# Mutating a nanobody against ribosomal protein bS6

The target is small ribosomal subunit protein bS6 from unclassified Spirochaetota.

Target sequence: MRAYEAVLIFRPEGDLLAGGREFVKTLFSGGGCKVLKEEDMGDRLLAYAVKKSKRGFYVFYELEAEPESIHAMDKALKLRNEILKYLFIRKEE

Starting nanobody, numbered sequentially: EVQLVESGGGLVQAGGSLRLSCVASGITVRDHYIAWYRQPPGNERDWVATIFGSSLRYADSVKGRFTVSRDNAKNTLYLQMNSLEPEDTATYYCWDLLNNIWGQGTLVTVSS

All structures and binding effects described here are computed, and none has been measured at the bench.

## CDR1 and CDR2

The first design, I34M+L56I, scores below the starting nanobody. Neither Ile34 in CDR1 nor Leu56 in CDR2 has a consistent target contact, and the mutant cannot be placed reliably, so the contacts leave the decline unexplained. The starting sequence remains the current lead.

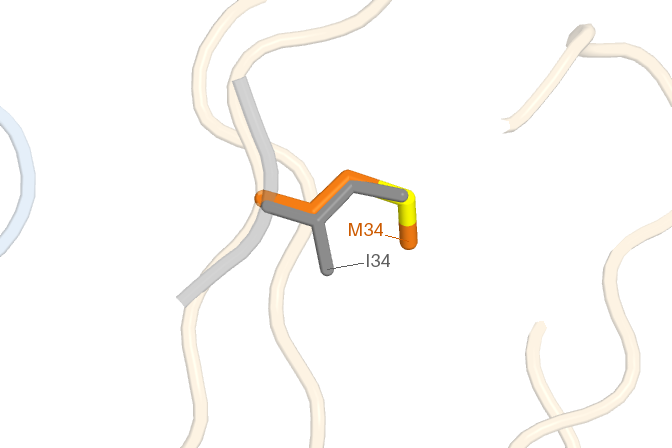
I34M has no target residue near enough to draw; in the close-ups, old side chains are gray, new ones orange and target residues blue. Dashes in these pictures mark polar contacts in a single prediction; only those that persist from model to model count as bonds in the text.

With S55F in CDR2, predicted affinity decreases sharply. Ser55 only grazes target Glu68, and the mutant has no convincing binding mode. A large aromatic ring may be hard to accommodate at this polar edge.

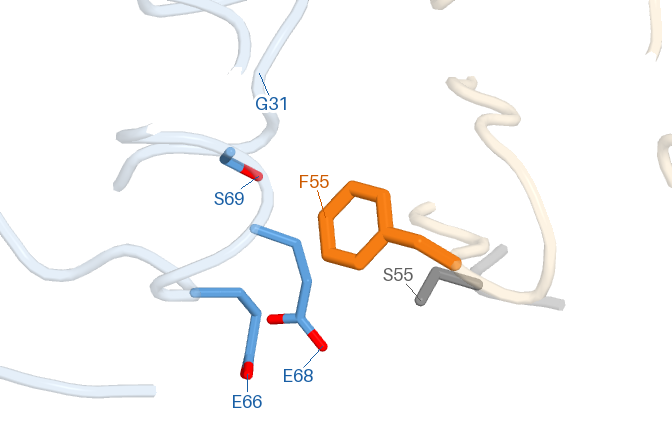
S55F is shown with target Gly31, Glu66, Glu68 and Ser69.

Y33H in CDR1 is expected to enhance affinity greatly and becomes the current lead. Like the tyrosine, His33 hydrogen bonds to target Ser69 and lies against Ser69 and Ala72, but it also meets Gly31. Nanobody Trp47 gains a hydrogen bond to the backbone of target Ser29, and nanobody Phe52 reaches target Glu66. The smaller ring probably lets the surrounding surface settle more closely.

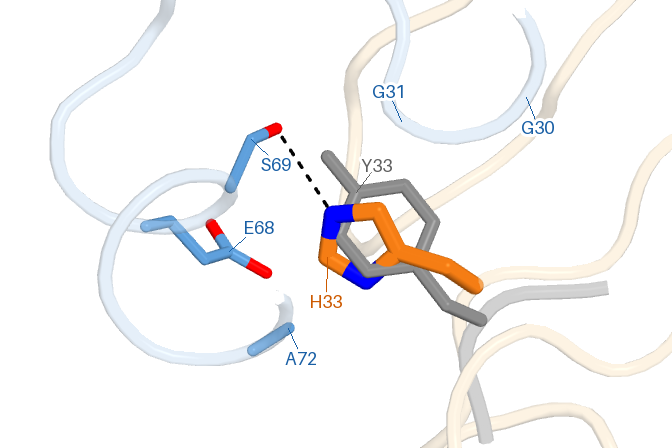
Y33H is shown with target Gly30, Gly31, Ser69 and Ala72.

A35E+F52W scores far below the current lead, with no dependable model of the complex. Ala35 in CDR1 just brushes target Gly30, where glutamate could bury a charge in very little space. In CDR2, tryptophan enlarges the ring that rests on target Glu66. Either mutation could be responsible.

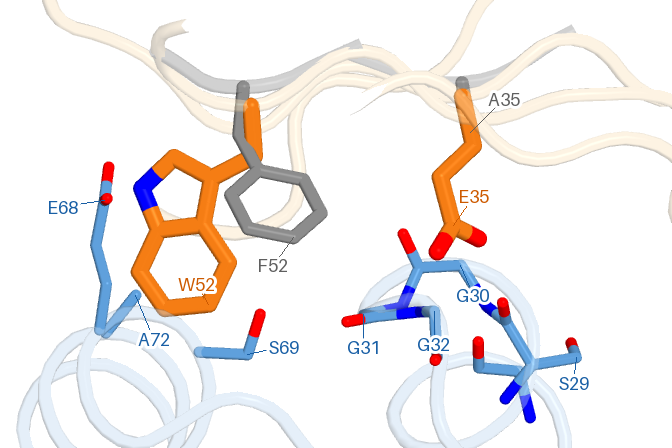
A35E+F52W is overlaid on the earlier pose, near target Ser29, Gly30, Gly31, Glu68 and Ser69.

F52Q alone is expected to reduce affinity. Phe52's contact with target Glu66 gives way to glancing contacts with Gly31, Glu68 and Ser69. Nanobody His33 loses target Ser69, and nanobody Trp47 loses its backbone hydrogen bond. New CDR3 contacts with target Leu79 and Arg80 apparently fail to compensate.

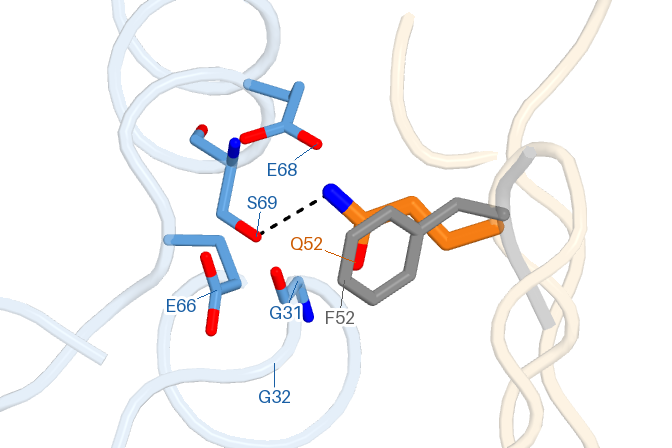
F52Q is shown with target Gly31, Glu66, Glu68 and Ser69.

## CDR3 and its neighboring loops

L98V in CDR3 scores below the current lead. Val98 keeps the leucine's contact with target Lys75 and adds Ala72, while nanobody Trp47 loses its hydrogen bond to the target Ser29 backbone. The shorter, beta-branched side chain may alter how the nanobody sits, though its own contacts reveal no defect.

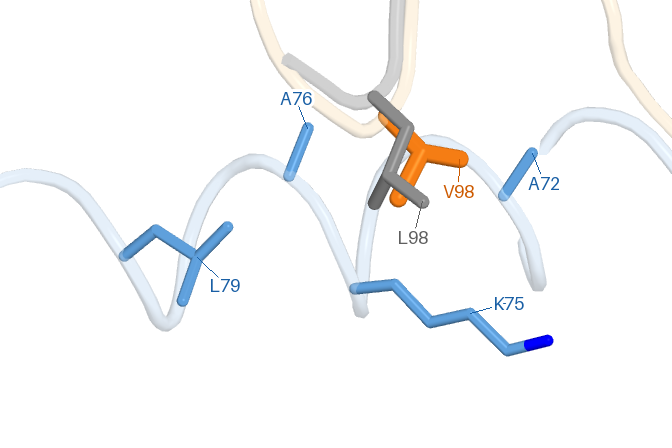
L98V is shown with target Ala72, Lys75, Ala76 and Leu79.

G53Y+L97T is predicted to be very damaging, and its placement is uncertain. Leu97 in CDR3 occupies a hydrophobic patch formed by Leu27, Ala72 and Met73 on the target's helices, which a small, polar threonine would probably cover poorly. Gly53 in CDR2 has no persistent target contact, but replacing a glycine could also strain its loop.

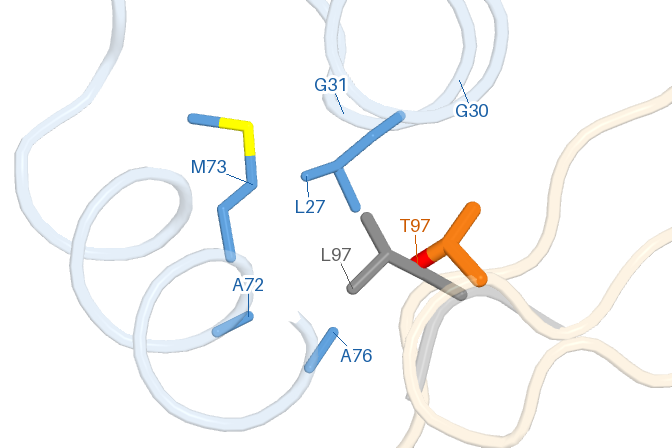
L97T is overlaid on the earlier pose, near target Leu27, Ala72 and Met73.

For H33W+N100W, predicted affinity decreases steeply. His33 fits against target Gly31, Ser69 and Ala72, and Asn100 in CDR3 leans on target Phe23. With tryptophan at both positions, no reliable complex emerges. Crowding at position 33 would fit the earlier benefit of a smaller ring, but the effects cannot be separated.

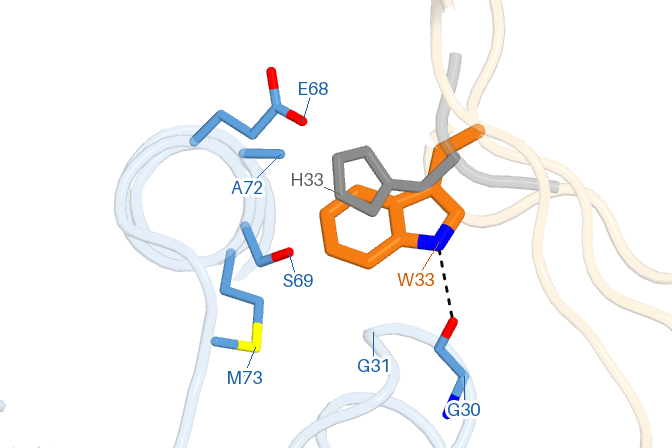
H33W is shown with target Gly31, Ser69, Ala72 and Met73.

L97F scores far below the current lead. Phe97 still touches target Leu27 but exchanges Ala72 and Met73 for Gly30 and Gly31. Despite some new contacts elsewhere, nanobody His33 parts from target Ser69, and nanobody Tyr37 loses its packing against target Gly30. Hydrophobicity alone seems insufficient, since the rigid ring does not bridge the helices as leucine does.

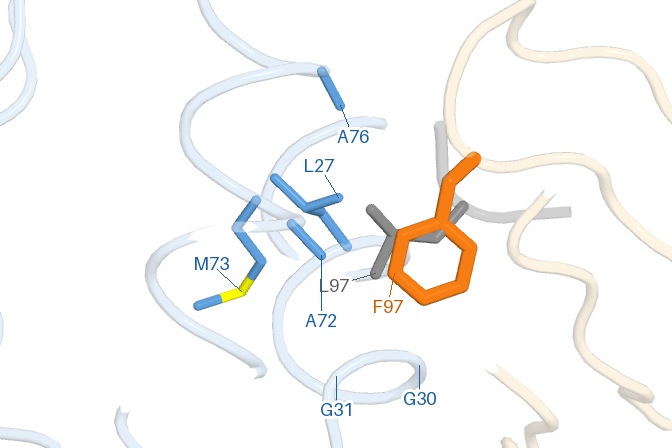
L97F is shown with target Leu27, Gly30, Gly31, Ala72 and Met73.

R57L+L97V is expected to reduce affinity greatly and yields no trustworthy pose. Arg57 in CDR2 lies against target Met1 and Gly32 and hydrogen bonds to the Gly32 backbone, which a leucine side chain cannot do. Valine at 97 may also be too short to span the hydrophobic patch.

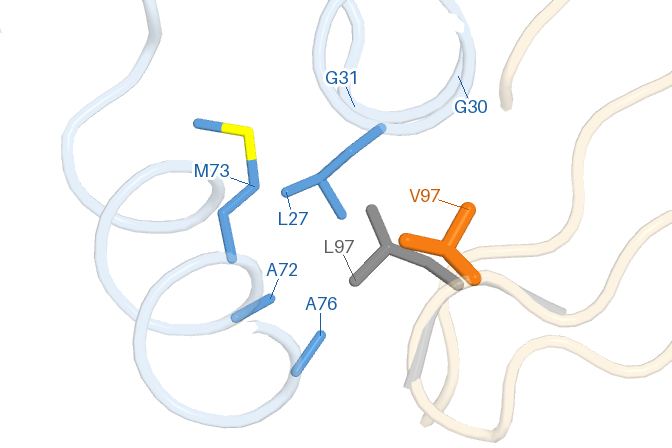
L97V is overlaid on the earlier pose, near target Leu27, Ala72 and Met73.

R57I+L97R is predicted to be severely damaging, again without a well-defined complex. Isoleucine removes the hydrogen-bonding side chain at 57, while arginine puts a charge where Leu97 meets nonpolar target residues. Both are plausible costs.

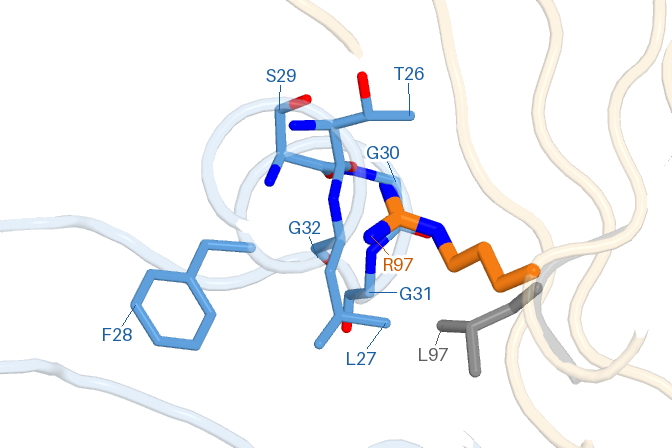
L97R is overlaid on the earlier pose, beside target residues Thr26 through Gly32.

With F52L+L97G, predicted affinity decreases markedly. The nanobody shifts, leaving Gly97 only faintly in touch with target Phe23 and Ala76, while position 52 moves from target Glu66 to Ser69 and Ala72. Nanobody His33 now hydrogen bonds to the target Gly30 backbone instead of Ser69. This looks like the loss of an anchor at 97, although F52L may contribute.

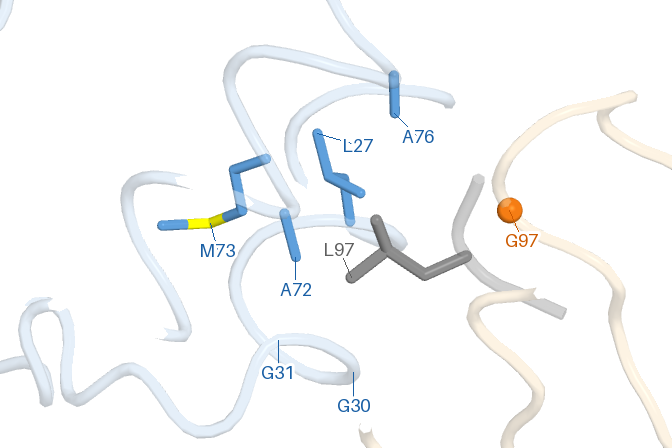
L97G is shown with target Leu27, Ala72, Met73 and Ala76.

H33N is predicted to be tolerated, scoring about level with the current lead, and is not carried forward. Asn33 gives up the hydrogen bond to target Ser69 and merely skims Ala72. Nanobody Phe52 leaves target Glu66 to cover both of those residues, which may compensate. The histidine's hydrogen bond therefore seems dispensable, as does the one from nanobody Trp47, which also disappears.

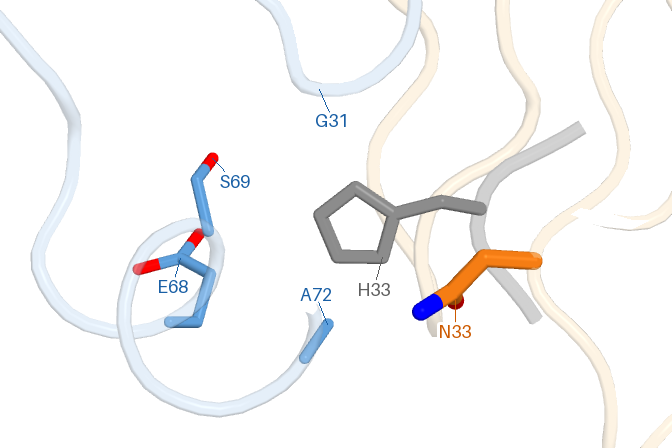
H33N is shown with target Gly31, Glu68, Ser69 and Ala72.

L97M+N99H is predicted to be advantageous, and both mutations join Y33H in the current lead. Met97 preserves the contacts with target Leu27, Ala72 and Met73, as suits a flexible, unbranched hydrophobic chain. His99 lightly touches target Arg80, whereas Asn99 has no steady partner. Nanobody Leu98 and Asn100 gain target Leu79 and Arg80 respectively, while nanobody His33 and Trp47 lose their hydrogen bonds. CDR3 may be better seated, but a similar exchange accompanies the decline with F52Q, so the contacts are an incomplete explanation. Neither mutation can be credited alone.

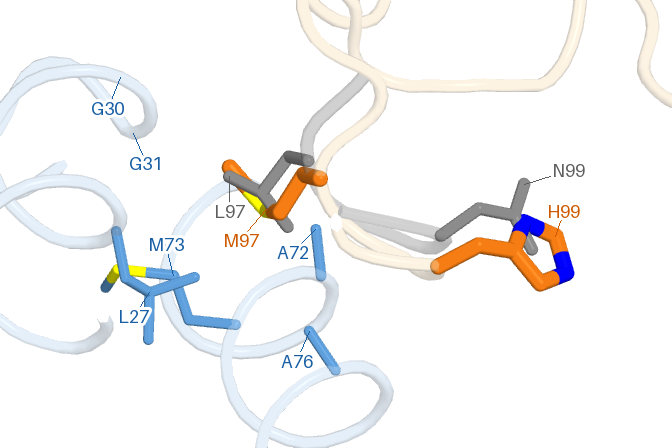
L97M+N99H is shown with target Leu27, Ala72, Met73 and Ala76.

## The CDR2 face and position 33

R57K scores about the same as the current lead and is not kept. In this background, Arg57 forms a salt bridge with target Glu66, whereas Lys57 only grazes Met1, Gly32 and Glu66. Either that bridge contributes little, or retaining a positive charge nearby is enough.

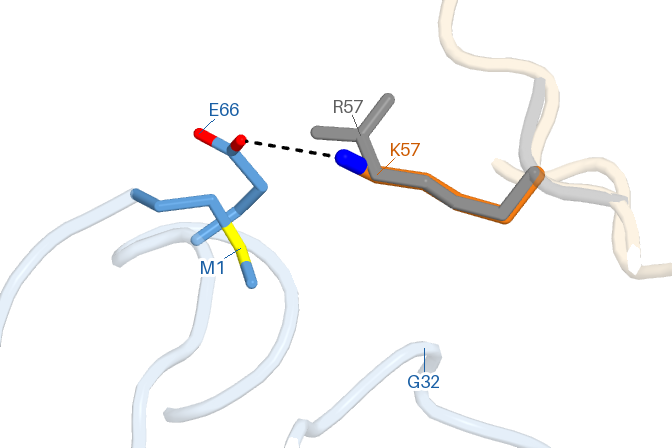
R57K is shown with target Met1, Gly32 and Glu66.

T50Q in CDR2 is expected to reduce affinity sharply. Thr50 sits directly against target Gly30 and hydrogen bonds to its backbone. Glutamine can make hydrogen bonds too, but it is probably too long for such a close approach, and the mutant cannot be positioned with confidence.

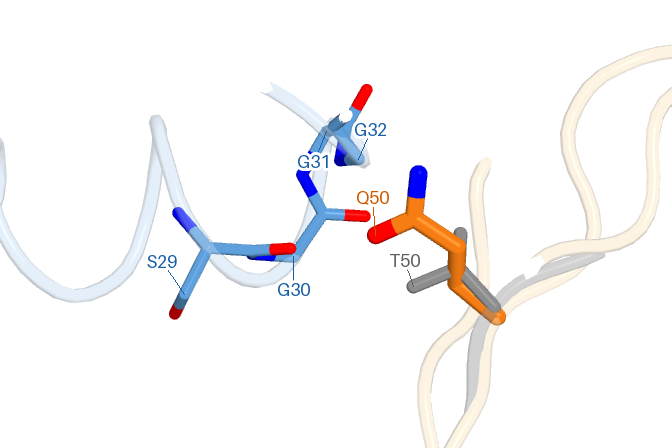
T50Q is overlaid on the earlier pose, beside target Ser29, Gly30, Gly31 and Gly32.

F52Q+R57K leaves predicted affinity essentially unchanged, so the current lead stands. Phe52, which now rests on target Glu68, gives way to a glutamine that hydrogen bonds to Ser69. Lys57 contacts target Gly32 without the Glu66 salt bridge. The polar gains and losses may roughly cancel.

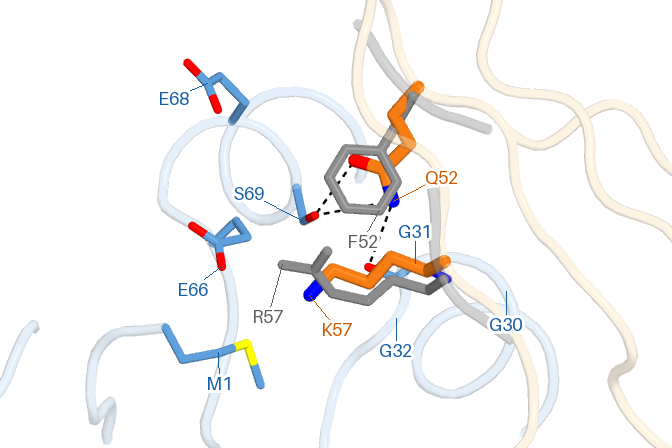
F52Q+R57K is shown with target Gly32, Glu66, Glu68 and Ser69.

With H33T+F52Q, predicted affinity increases, and this design becomes the current lead. Thr33 only brushes target Ala72, against which His33 packs, while Gln52 keeps the contact with target Glu68 and adds a hydrogen bond to its backbone. Nanobody Arg57 gains a hydrogen bond to the target Gly30 backbone, although nanobody Tyr37 loses packing there. Given the earlier results with F52Q, its value appears to depend on context. A smaller neighbor at 33 may help it reach the backbone, but H33T is never tested alone.

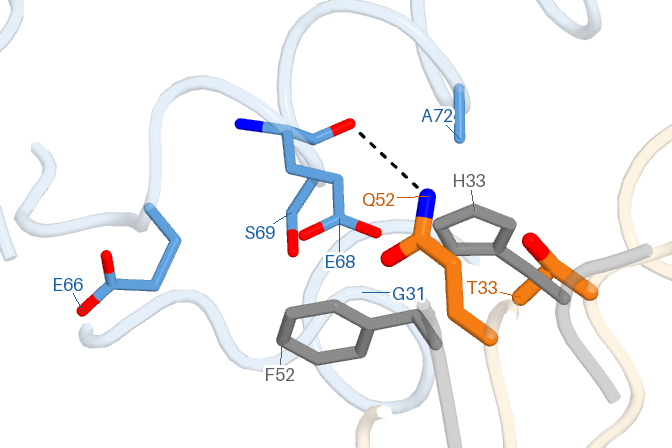
H33T+F52Q is shown with target Gly31, Glu68, Ser69 and Ala72.

## The CDR3 rim

L98F+N100V scores far below the current lead and has no credible binding mode. Leu98 lies against target Lys75 and Leu79, and Asn100 against target Phe23 and Arg80. Phenylalanine may be too bulky for the first site, or valine may disturb the loop and offer Arg80 a less suitable partner.

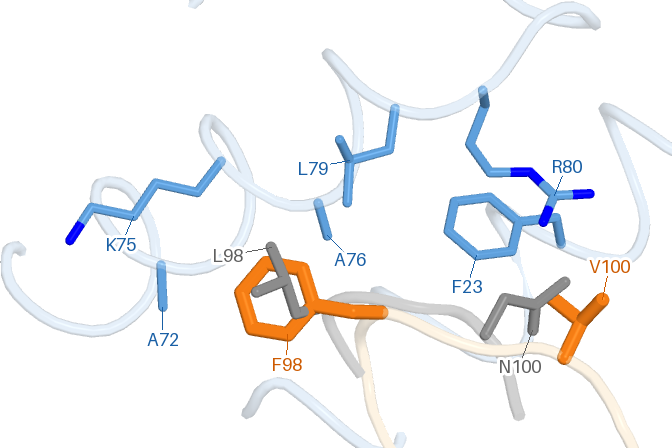
L98F+N100V is shown with target Phe23, Lys75, Leu79 and Arg80.

## The whole interface

The best design overall is Y33T+F52Q+L97M+N99H relative to the starting nanobody. It scores far above the start, and its interface is predicted with confidence.

Final sequence: EVQLVESGGGLVQAGGSLRLSCVASGITVRDHTIAWYRQPPGNERDWVATIQGSSLRYADSVKGRFTVSRDNAKNTLYLQMNSLEPEDTATYYCWDMLHNIWGQGTLVTVSS

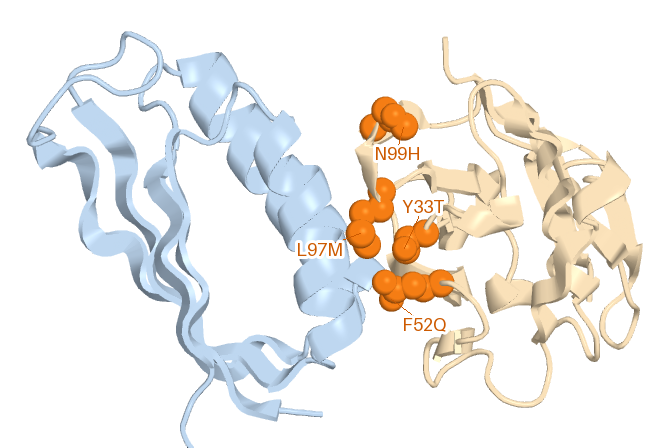
The final complex is shown with the target in pale blue, the nanobody in pale orange and side chains that differ from the start as orange spheres.

The predictions favor a binder that covers the target's hydrophobic patch at Leu27, Ala72 and Met73 with leucine or methionine at position 97. Phenylalanine there is predicted to be very damaging, as is every design with a shorter or charged replacement, though those all carry a second mutation. Around this anchor, nanobody Trp95 covers target Thr26 and Leu27, while Leu98 and Asn100 remain the preferred residues along the CDR3 rim.

They also favor a close, polar fit to the target backbone around Gly30 and Gly31. Nanobody Thr50 supplies a short hydrogen-bonding side chain, and Arg57 a long one, with lysine tolerated at 57. Position 33 does best with something smaller than tyrosine, such as histidine, asparagine or threonine. Glutamine at 52, reaching the backbone of target Glu68, is part of a predicted gain only alongside Thr33.

The framework carries much of the remaining interface, although these positions are untested. Nanobody Tyr37 hydrogen bonds to target Ser29 and the backbone of Thr26 and Gly30, and nanobody Glu44 pairs with target Lys25. Nanobody Trp47 covers target Ser29 and Gly30, while Trp102 lies against target Thr26.

Above all, the predictions disfavor added bulk against this closely fitting surface. Every design that introduces phenylalanine, tyrosine or tryptophan scores far below its parent, as do those that lengthen the side chains at 35 or 50, facing target Gly30.